# Residue replacements in a minibinder against a Sphingomonadaceae UDP-N-acetylglucosamine acyltransferase

Target sequence (possibly one domain of the protein): MKSSLKIFSVASAVFLTGCSAAPLNFTPSNVARSTHRLDAALISTNVTVASKDEQTGKMNTAGAEADVASLWKSTLDDALVRMALFRDDSPRKLSLIVKILELDIQSLGYKAATTATYELVDRNTGQTVYSTKIQTHGGASDYVGVNRSRKSGSRSVQANIEEFLRQVENAQLPQV

Starting binder, 76 residues: SPSAIQAALDDNLEGWEEDEAEFVKEFLEEMRKYRKERKKQGLLDTPEAAAEDERVKREMWEEMMQRRRERLAAAQ

The site on this acyltransferase is a patch of strands carrying Ser44, Asn46, Ile97, Lys99, Glu119 and Val121. It is bordered by the loop from Arg123 to Thr128 and by an acidic helical pair, Asp53 and Glu54. The three-helix binder meets it mainly with helices 2 and 3, placing its Trp16 and Trp61 against the target's Arg123.

All structures and changes in binding described here are predictions, and nothing has been measured. Each variant is compared with the reference, meaning the best design up to that point.

## E62A

The binder's Glu62, in helix 3, has no lasting contact with the target. With alanine there, the design is predicted to bind more tightly and becomes the reference. Ala62 makes no contact either, so any benefit is probably indirect, perhaps from alanine's preference for helices.

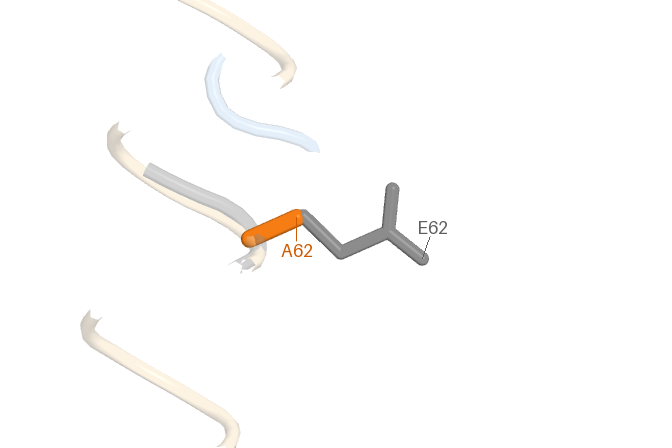
E62A, with no target residue near enough to draw; in the close-ups, old side chains are gray, new ones orange and target residues blue. Only one of the repeated predictions is pictured each time, with dashes for its possible hydrogen bonds; the description keeps to bonds found in a majority of the models.

## L28N

Leu28, in binder helix 2, rests against the target's Thr48 and Ile97. Asparagine leaves predicted binding about the same, so the reference stays. Asn28 only grazes Thr48, Ile97 and Lys99, while the binder's Arg35 gains a salt bridge to the target's Glu54 and its Arg58 reaches Gly126. These gains may offset the lost hydrophobic packing.

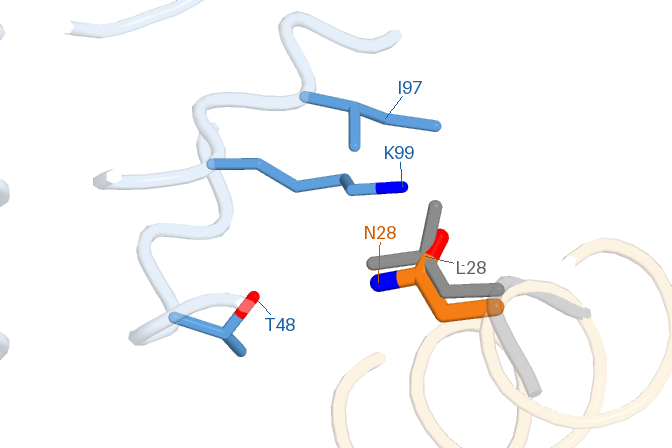
L28N beside the target's Thr48, Ile97 and Lys99.

## K57Y

From helix 3, the binder's Lys57 forms a salt bridge with the target's Glu119 and a hydrogen bond with Thr128. The tyrosine variant is predicted to bind far worse and is dropped. It cannot be placed reliably on the target, plausibly because a neutral ring cannot replace the charge pair.

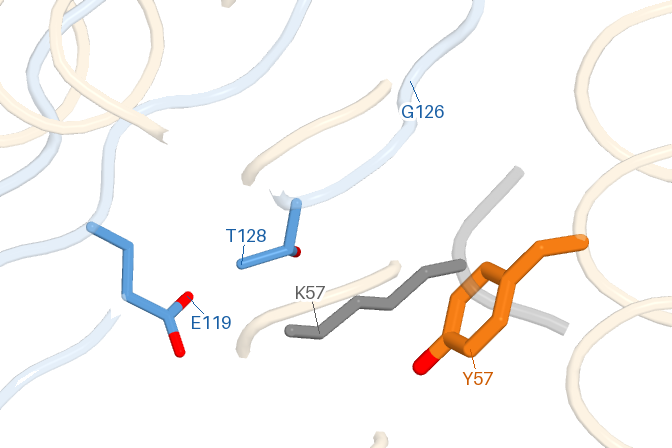
K57Y laid onto the reference pose, with the target's Glu119, Gly126 and Thr128.

## M65Y

The binder's Met65, in helix 3, lies against the target's Arg123. With tyrosine, the modelled interaction gets much weaker, so methionine stays.

Tyr65 packs against Arg123 and Asn124 and hydrogen-bonds to both, but the binder shifts. Its Glu20 gains a salt bridge to Arg123 and leaves Ser44, while its Asn12 and Leu13 lose hold of Arg123. The new local bonds seem to come at the expense of the wider fit.

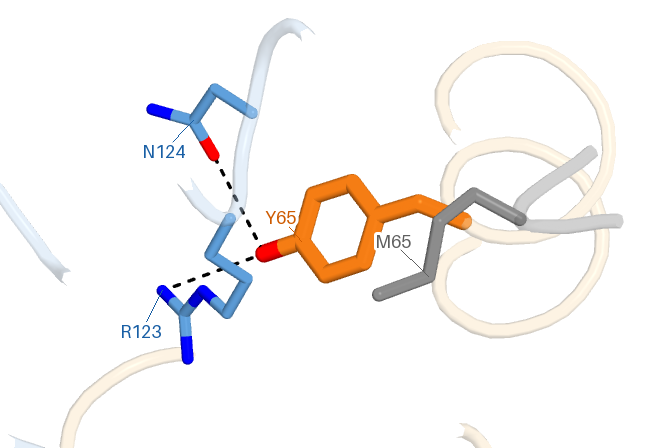
M65Y next to the target's Arg123 and Asn124.

## R32I

Arg32, in binder helix 2, leans on the target's Asp53 and Glu54 and forms a salt bridge with Asp53. Isoleucine is predicted to destabilize the complex severely and is not kept. No dependable binding pose emerges. A short hydrocarbon side chain is likely a poor partner for two carboxylates.

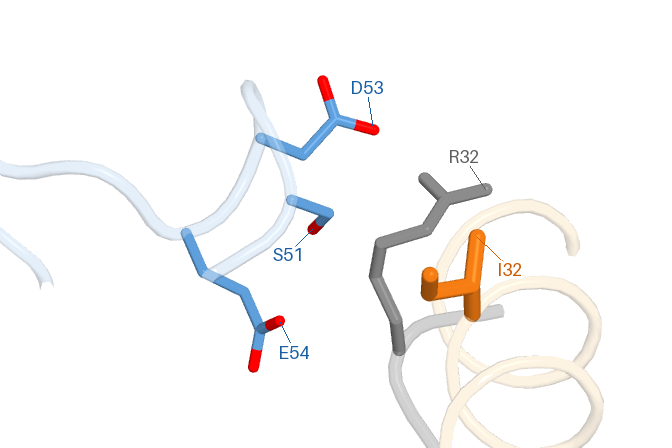
R32I with the target's Ser51, Asp53 and Glu54.

## K57D

Aspartate now replaces the binder lysine that bonds to the target's Glu119 and Thr128. This variant is predicted to bind far more weakly, and Lys57 stays. Its placement is uncertain, as with tyrosine. Both replacements remove the positive charge, and aspartate would also be expected to repel Glu119.

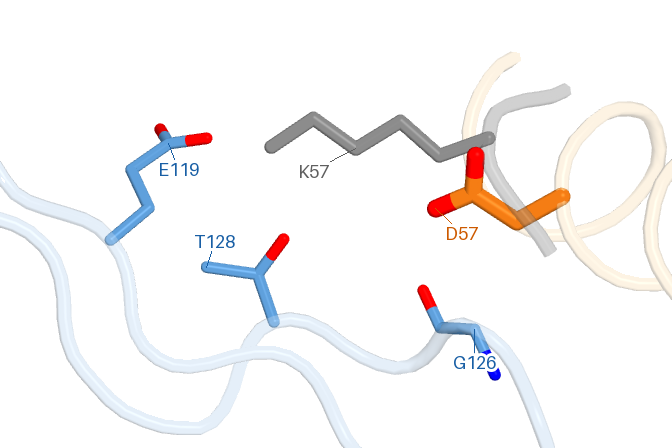
K57D laid onto the reference pose, near the target's Glu119, Gly126 and Thr128.

## Q6A

Gln6, in binder helix 1, just brushes the target's Lys93. Predicted binding is essentially unchanged with alanine, and the reference stands. Ala6 loses that faint contact, which apparently contributes little.

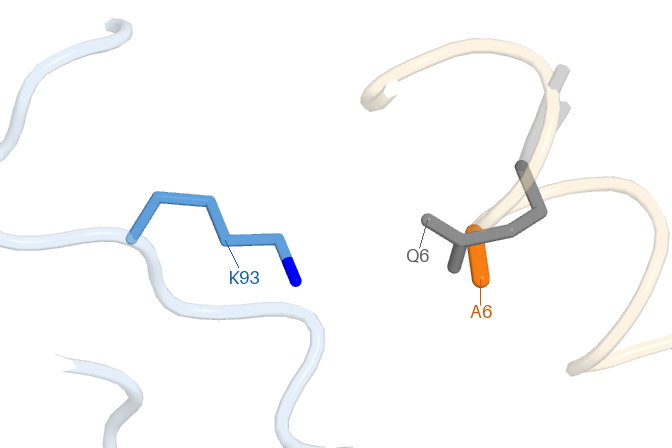
Q6A near the target's Lys93.

## R68K

The binder's Arg68, in helix 3, sits close to another positive charge, the target's Arg123. Lysine makes the modelled interaction much weaker and is discarded.

The like charges remain neighbors. The binder's Trp16 gains packing on Ile43 and its Arg32 on Ser51, but Asn12 and Leu13 lose their contacts with Arg123. Arginine's flat guanidinium group may help organize this corner in a way lysine cannot, though the contacts do not establish that.

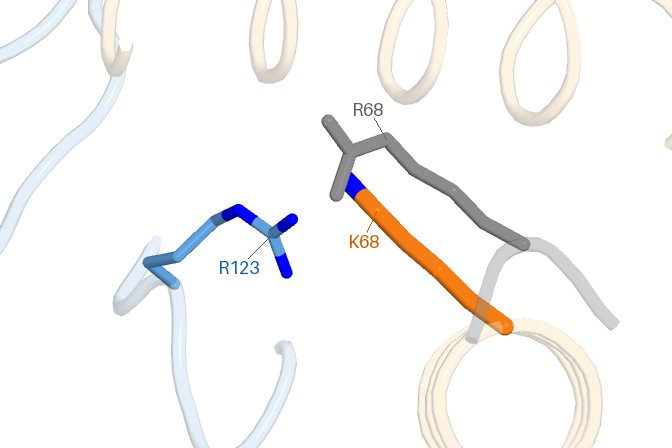
R68K beside the target's Arg123.

## L28Y

Tyrosine replaces the binder leucine that packs against the target's Thr48 and Ile97. The design is predicted to bind much worse and is set aside. It has no trustworthy pose. Since leucine and asparagine are both tolerated, the ring is probably too large for the space over the strands.

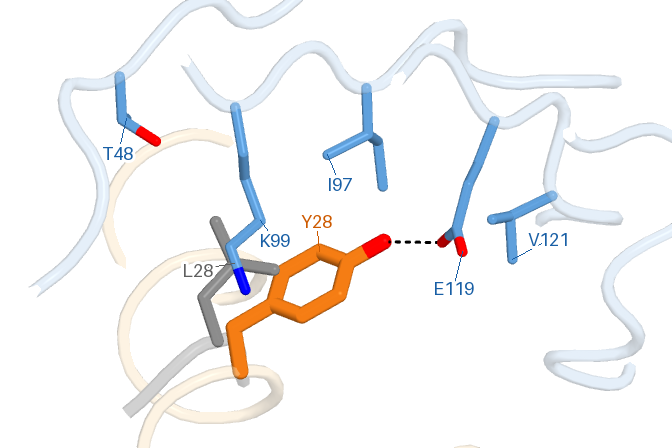
L28Y with the target's Thr48, Ile97, Lys99, Glu119 and Val121.

## L28N and E54R

This variant combines L28N, at the contact with the target's Thr48 and Ile97, with a charge reversal in helix 3. There the binder's own Glu54 hydrogen-bonds to the backbone of the target's Thr128. Together the replacements are predicted to stabilize the complex, and both enter the reference.

Asn28 again touches lightly, and Arg54 has no persistent partner. Elsewhere, the binder's Asn12 adds a hydrogen bond to Arg123 and its Arg58 packs against Gly126. L28N alone made little difference, which points to E54R or to the combination, but the contacts offer no clear mechanism.

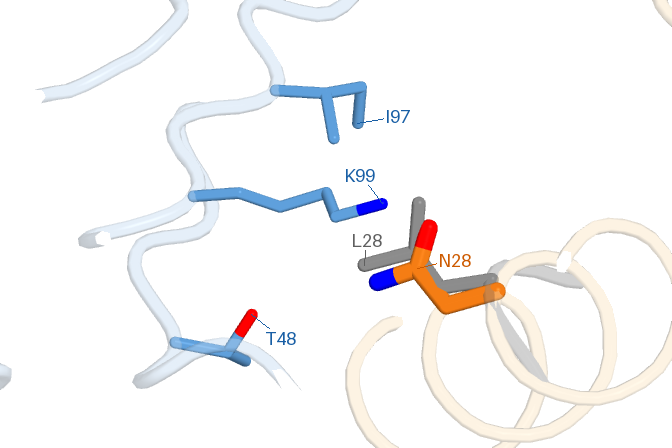
The L28N replacement of this pair, with the target's Thr48, Ile97 and Lys99.

## E63R

Glu63, in binder helix 3, has no regular partner on the target. Reversing its charge gives a design predicted to bind better, and Arg63 is carried forward.

The arginine makes no steady contact itself. The binder's Glu20 gains a hydrogen bond to Ser95 and a salt bridge to Arg123, while Asn12 and Leu13 let go of Arg123. Similar losses accompanied M65Y and R68K, so they cannot by themselves explain those outcomes. The effect here is presumably indirect.

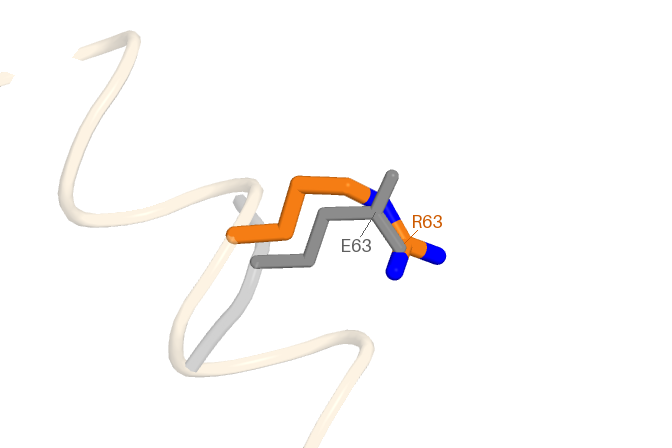
E63R, with no target residue close enough to show.

## M65K

In the current reference, the binder's Met65 only skims the target's Arg123. Lysine is predicted to weaken binding sharply and is not adopted.

Lys65 hydrogen-bonds to the backbone of Arg123 and Asn124, but the binder loses packing from Glu20 to Ser44 and from Arg58 to Gly126, and its Arg68 moves away from Arg123. As with tyrosine, a polar group engaging this loop may disturb the fit elsewhere.

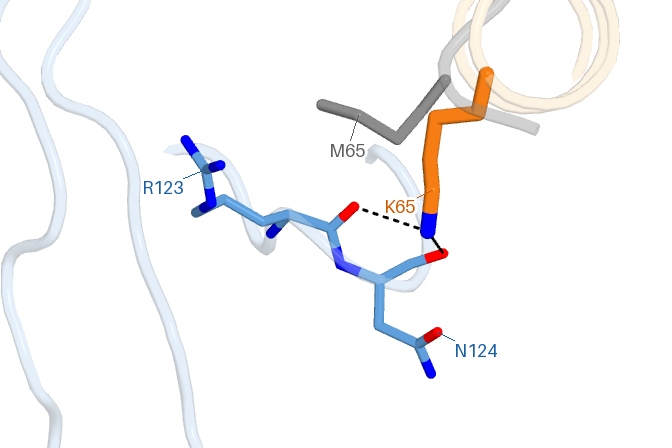
M65K alongside the target's Arg123 and Asn124.

## M65R

Arginine takes the place of the same methionine at the edge of the target's Arg123. The modelled interaction gets far weaker, and Met65 remains.

Arg65 packs against Arg123, bringing like charges together. The binder's Arg68 moves off, and its Arg69 loses a hydrogen bond to Asn124. Repulsion may contribute, but neutral tyrosine also fared badly, so the shared problem seems to be a long side chain with a polar end.

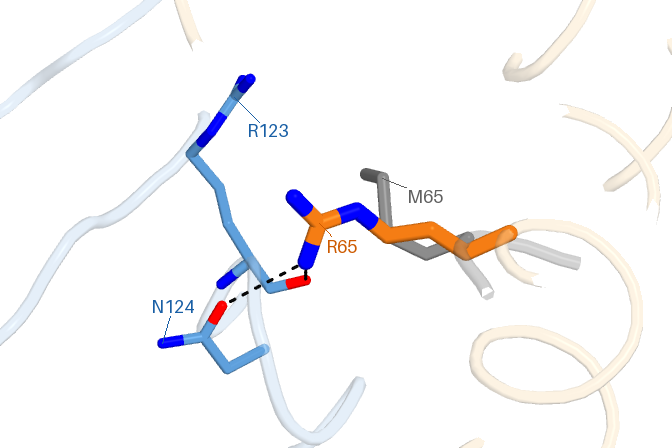
M65R with the target's Arg123 and Asn124.

## E29S

Glu29, in binder helix 2, makes glancing contact with the target's Ser51. With serine the design is predicted to bind about as well, leaving the reference unchanged. Ser29 loses the contact, while the binder's Arg32 packs against Ser51 and hydrogen-bonds to it, possibly an even exchange.

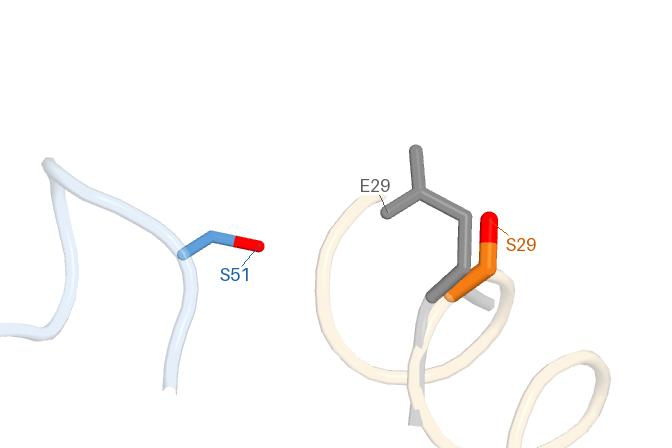
E29S near the target's Ser51.

## M64F

The binder's Met64, in helix 3, makes no sustained contact with the target. The phenylalanine variant is predicted to bind more tightly and takes over as the reference.

Phe64 also stays clear of the target, yet the interface rearranges. The binder gains a backbone hydrogen bond from Asp10 to Arg123, packing from Leu13 to Ile43, and a hydrogen bond from Trp16 to Ser44. Its Glu20 gives up packing on Ser44 and the Arg123 salt bridge, and Val24 leaves Asn46. The ring may alter packing within the binder and so reposition these residues.

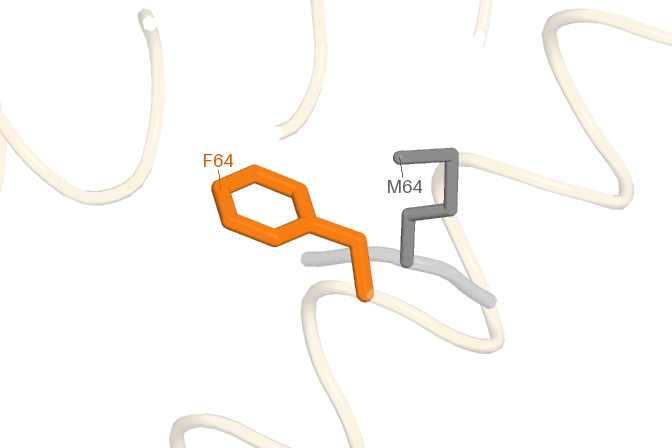
M64F, with no target residue within drawing range.

## E17M and K57R

Two salt-bridging binder residues change together. Glu17, in helix 2, pairs with the target's Lys73, and Lys57 pairs with Glu119 while hydrogen-bonding to Thr128. The double variant is predicted to bind far worse, and neither replacement is kept.

Met17 has no steady contact, whereas Arg57 preserves both of lysine's interactions and adds contacts with Gly126. The binder shifts, gaining contacts through Val24 and Arg32 but losing those from Asp10 to Arg123 and from Leu13 and Trp16 to Ile43. The lost Lys73 bridge, the bulkier arginine or both could be responsible.

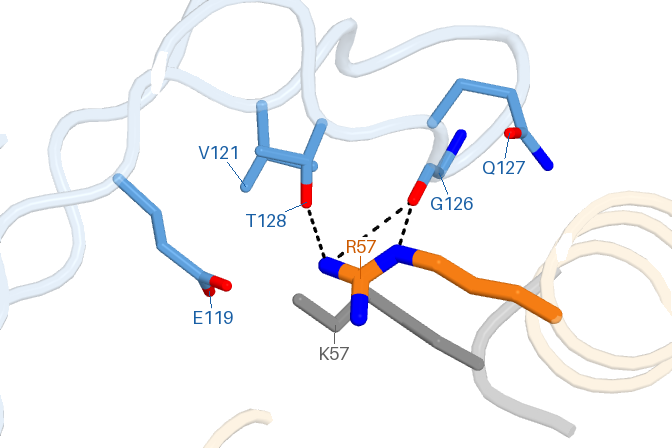
The K57R replacement of this pair, with the target's Glu119, Val121, Gly126, Gln127 and Thr128.

## N28L and R63E

Both replacements restore starting residues. The binder's Asn28 by now hydrogen-bonds to the target's Lys99, while Arg63 has no steady contact. The pair is predicted to destabilize the complex greatly, so the reference holds.

Leu28 packs against Ile97 and Lys99, and the binder's Glu20, Val24 and Arg32 regain contacts. However, the Asp10, Leu13 and Trp16 contacts that arrived with M64F disappear. The loss is consistent with the earlier benefit of Arg63, but the two reversions cannot be separated here.

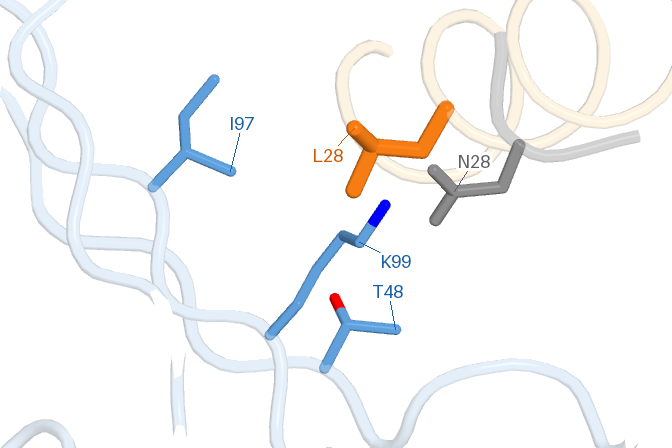
The N28L replacement of this pair, against the target's Thr48, Ile97 and Lys99.

## The final design

The best design carries L28N, E54R, E62A, E63R and M64F. It is predicted to bind far better than the start, and its interface is modelled with confidence.

Final sequence: SPSAIQAALDDNLEGWEEDEAEFVKEFNEEMRKYRKERKKQGLLDTPEAAAEDRRVKREMWARFMQRRRERLAAAQ

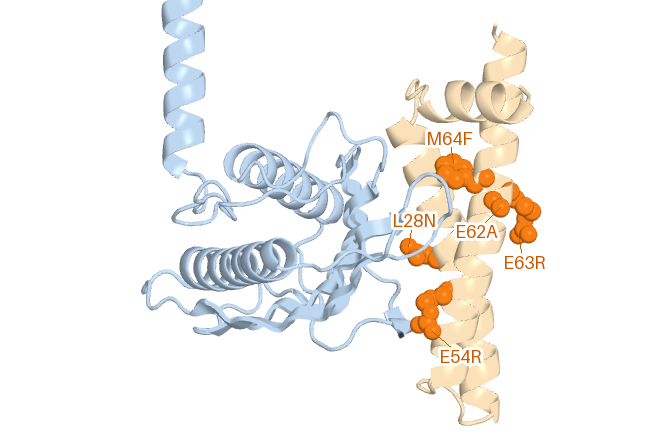
The final complex, with the target pale blue, the binder pale orange and side chains that differ from the start as orange spheres.

## What this target wants from a binder

The predictions favor surrounding the target's Arg123 with large nonpolar side chains, namely the binder's Leu13, Trp16 and Trp61, supported by backbone hydrogen bonds. Leu13 and Trp16 also cover the target's Ile43, Trp61 covers Val121, and Val24 covers Ile97. These binder positions were never varied, so their importance is inferred from contacts.

Around that core, the models favor complementary charges: binder Lys57 for the target's Glu119, Arg32 and Arg35 for its Asp53 and Glu54, and Glu17 for its Lys73. Single replacements support this most directly at positions 57 and 32. Binder Glu20 supplies hydrogen bonds to the target's Ser44 and Ser95, and position 28 suits a medium-sized residue, with asparagine able to reach Lys99.

The predictions argue against tyrosine at binder position 28, loss of the positive charge at 32 or 57, long polar-ended side chains at 65, and even the conservative lysine at 68. They favor Ala62, Arg63, Phe64 and, alongside Asn28, Arg54. None of those four helix 3 residues contacts the target steadily, so positions that support the interface deserve as much attention as those that form it.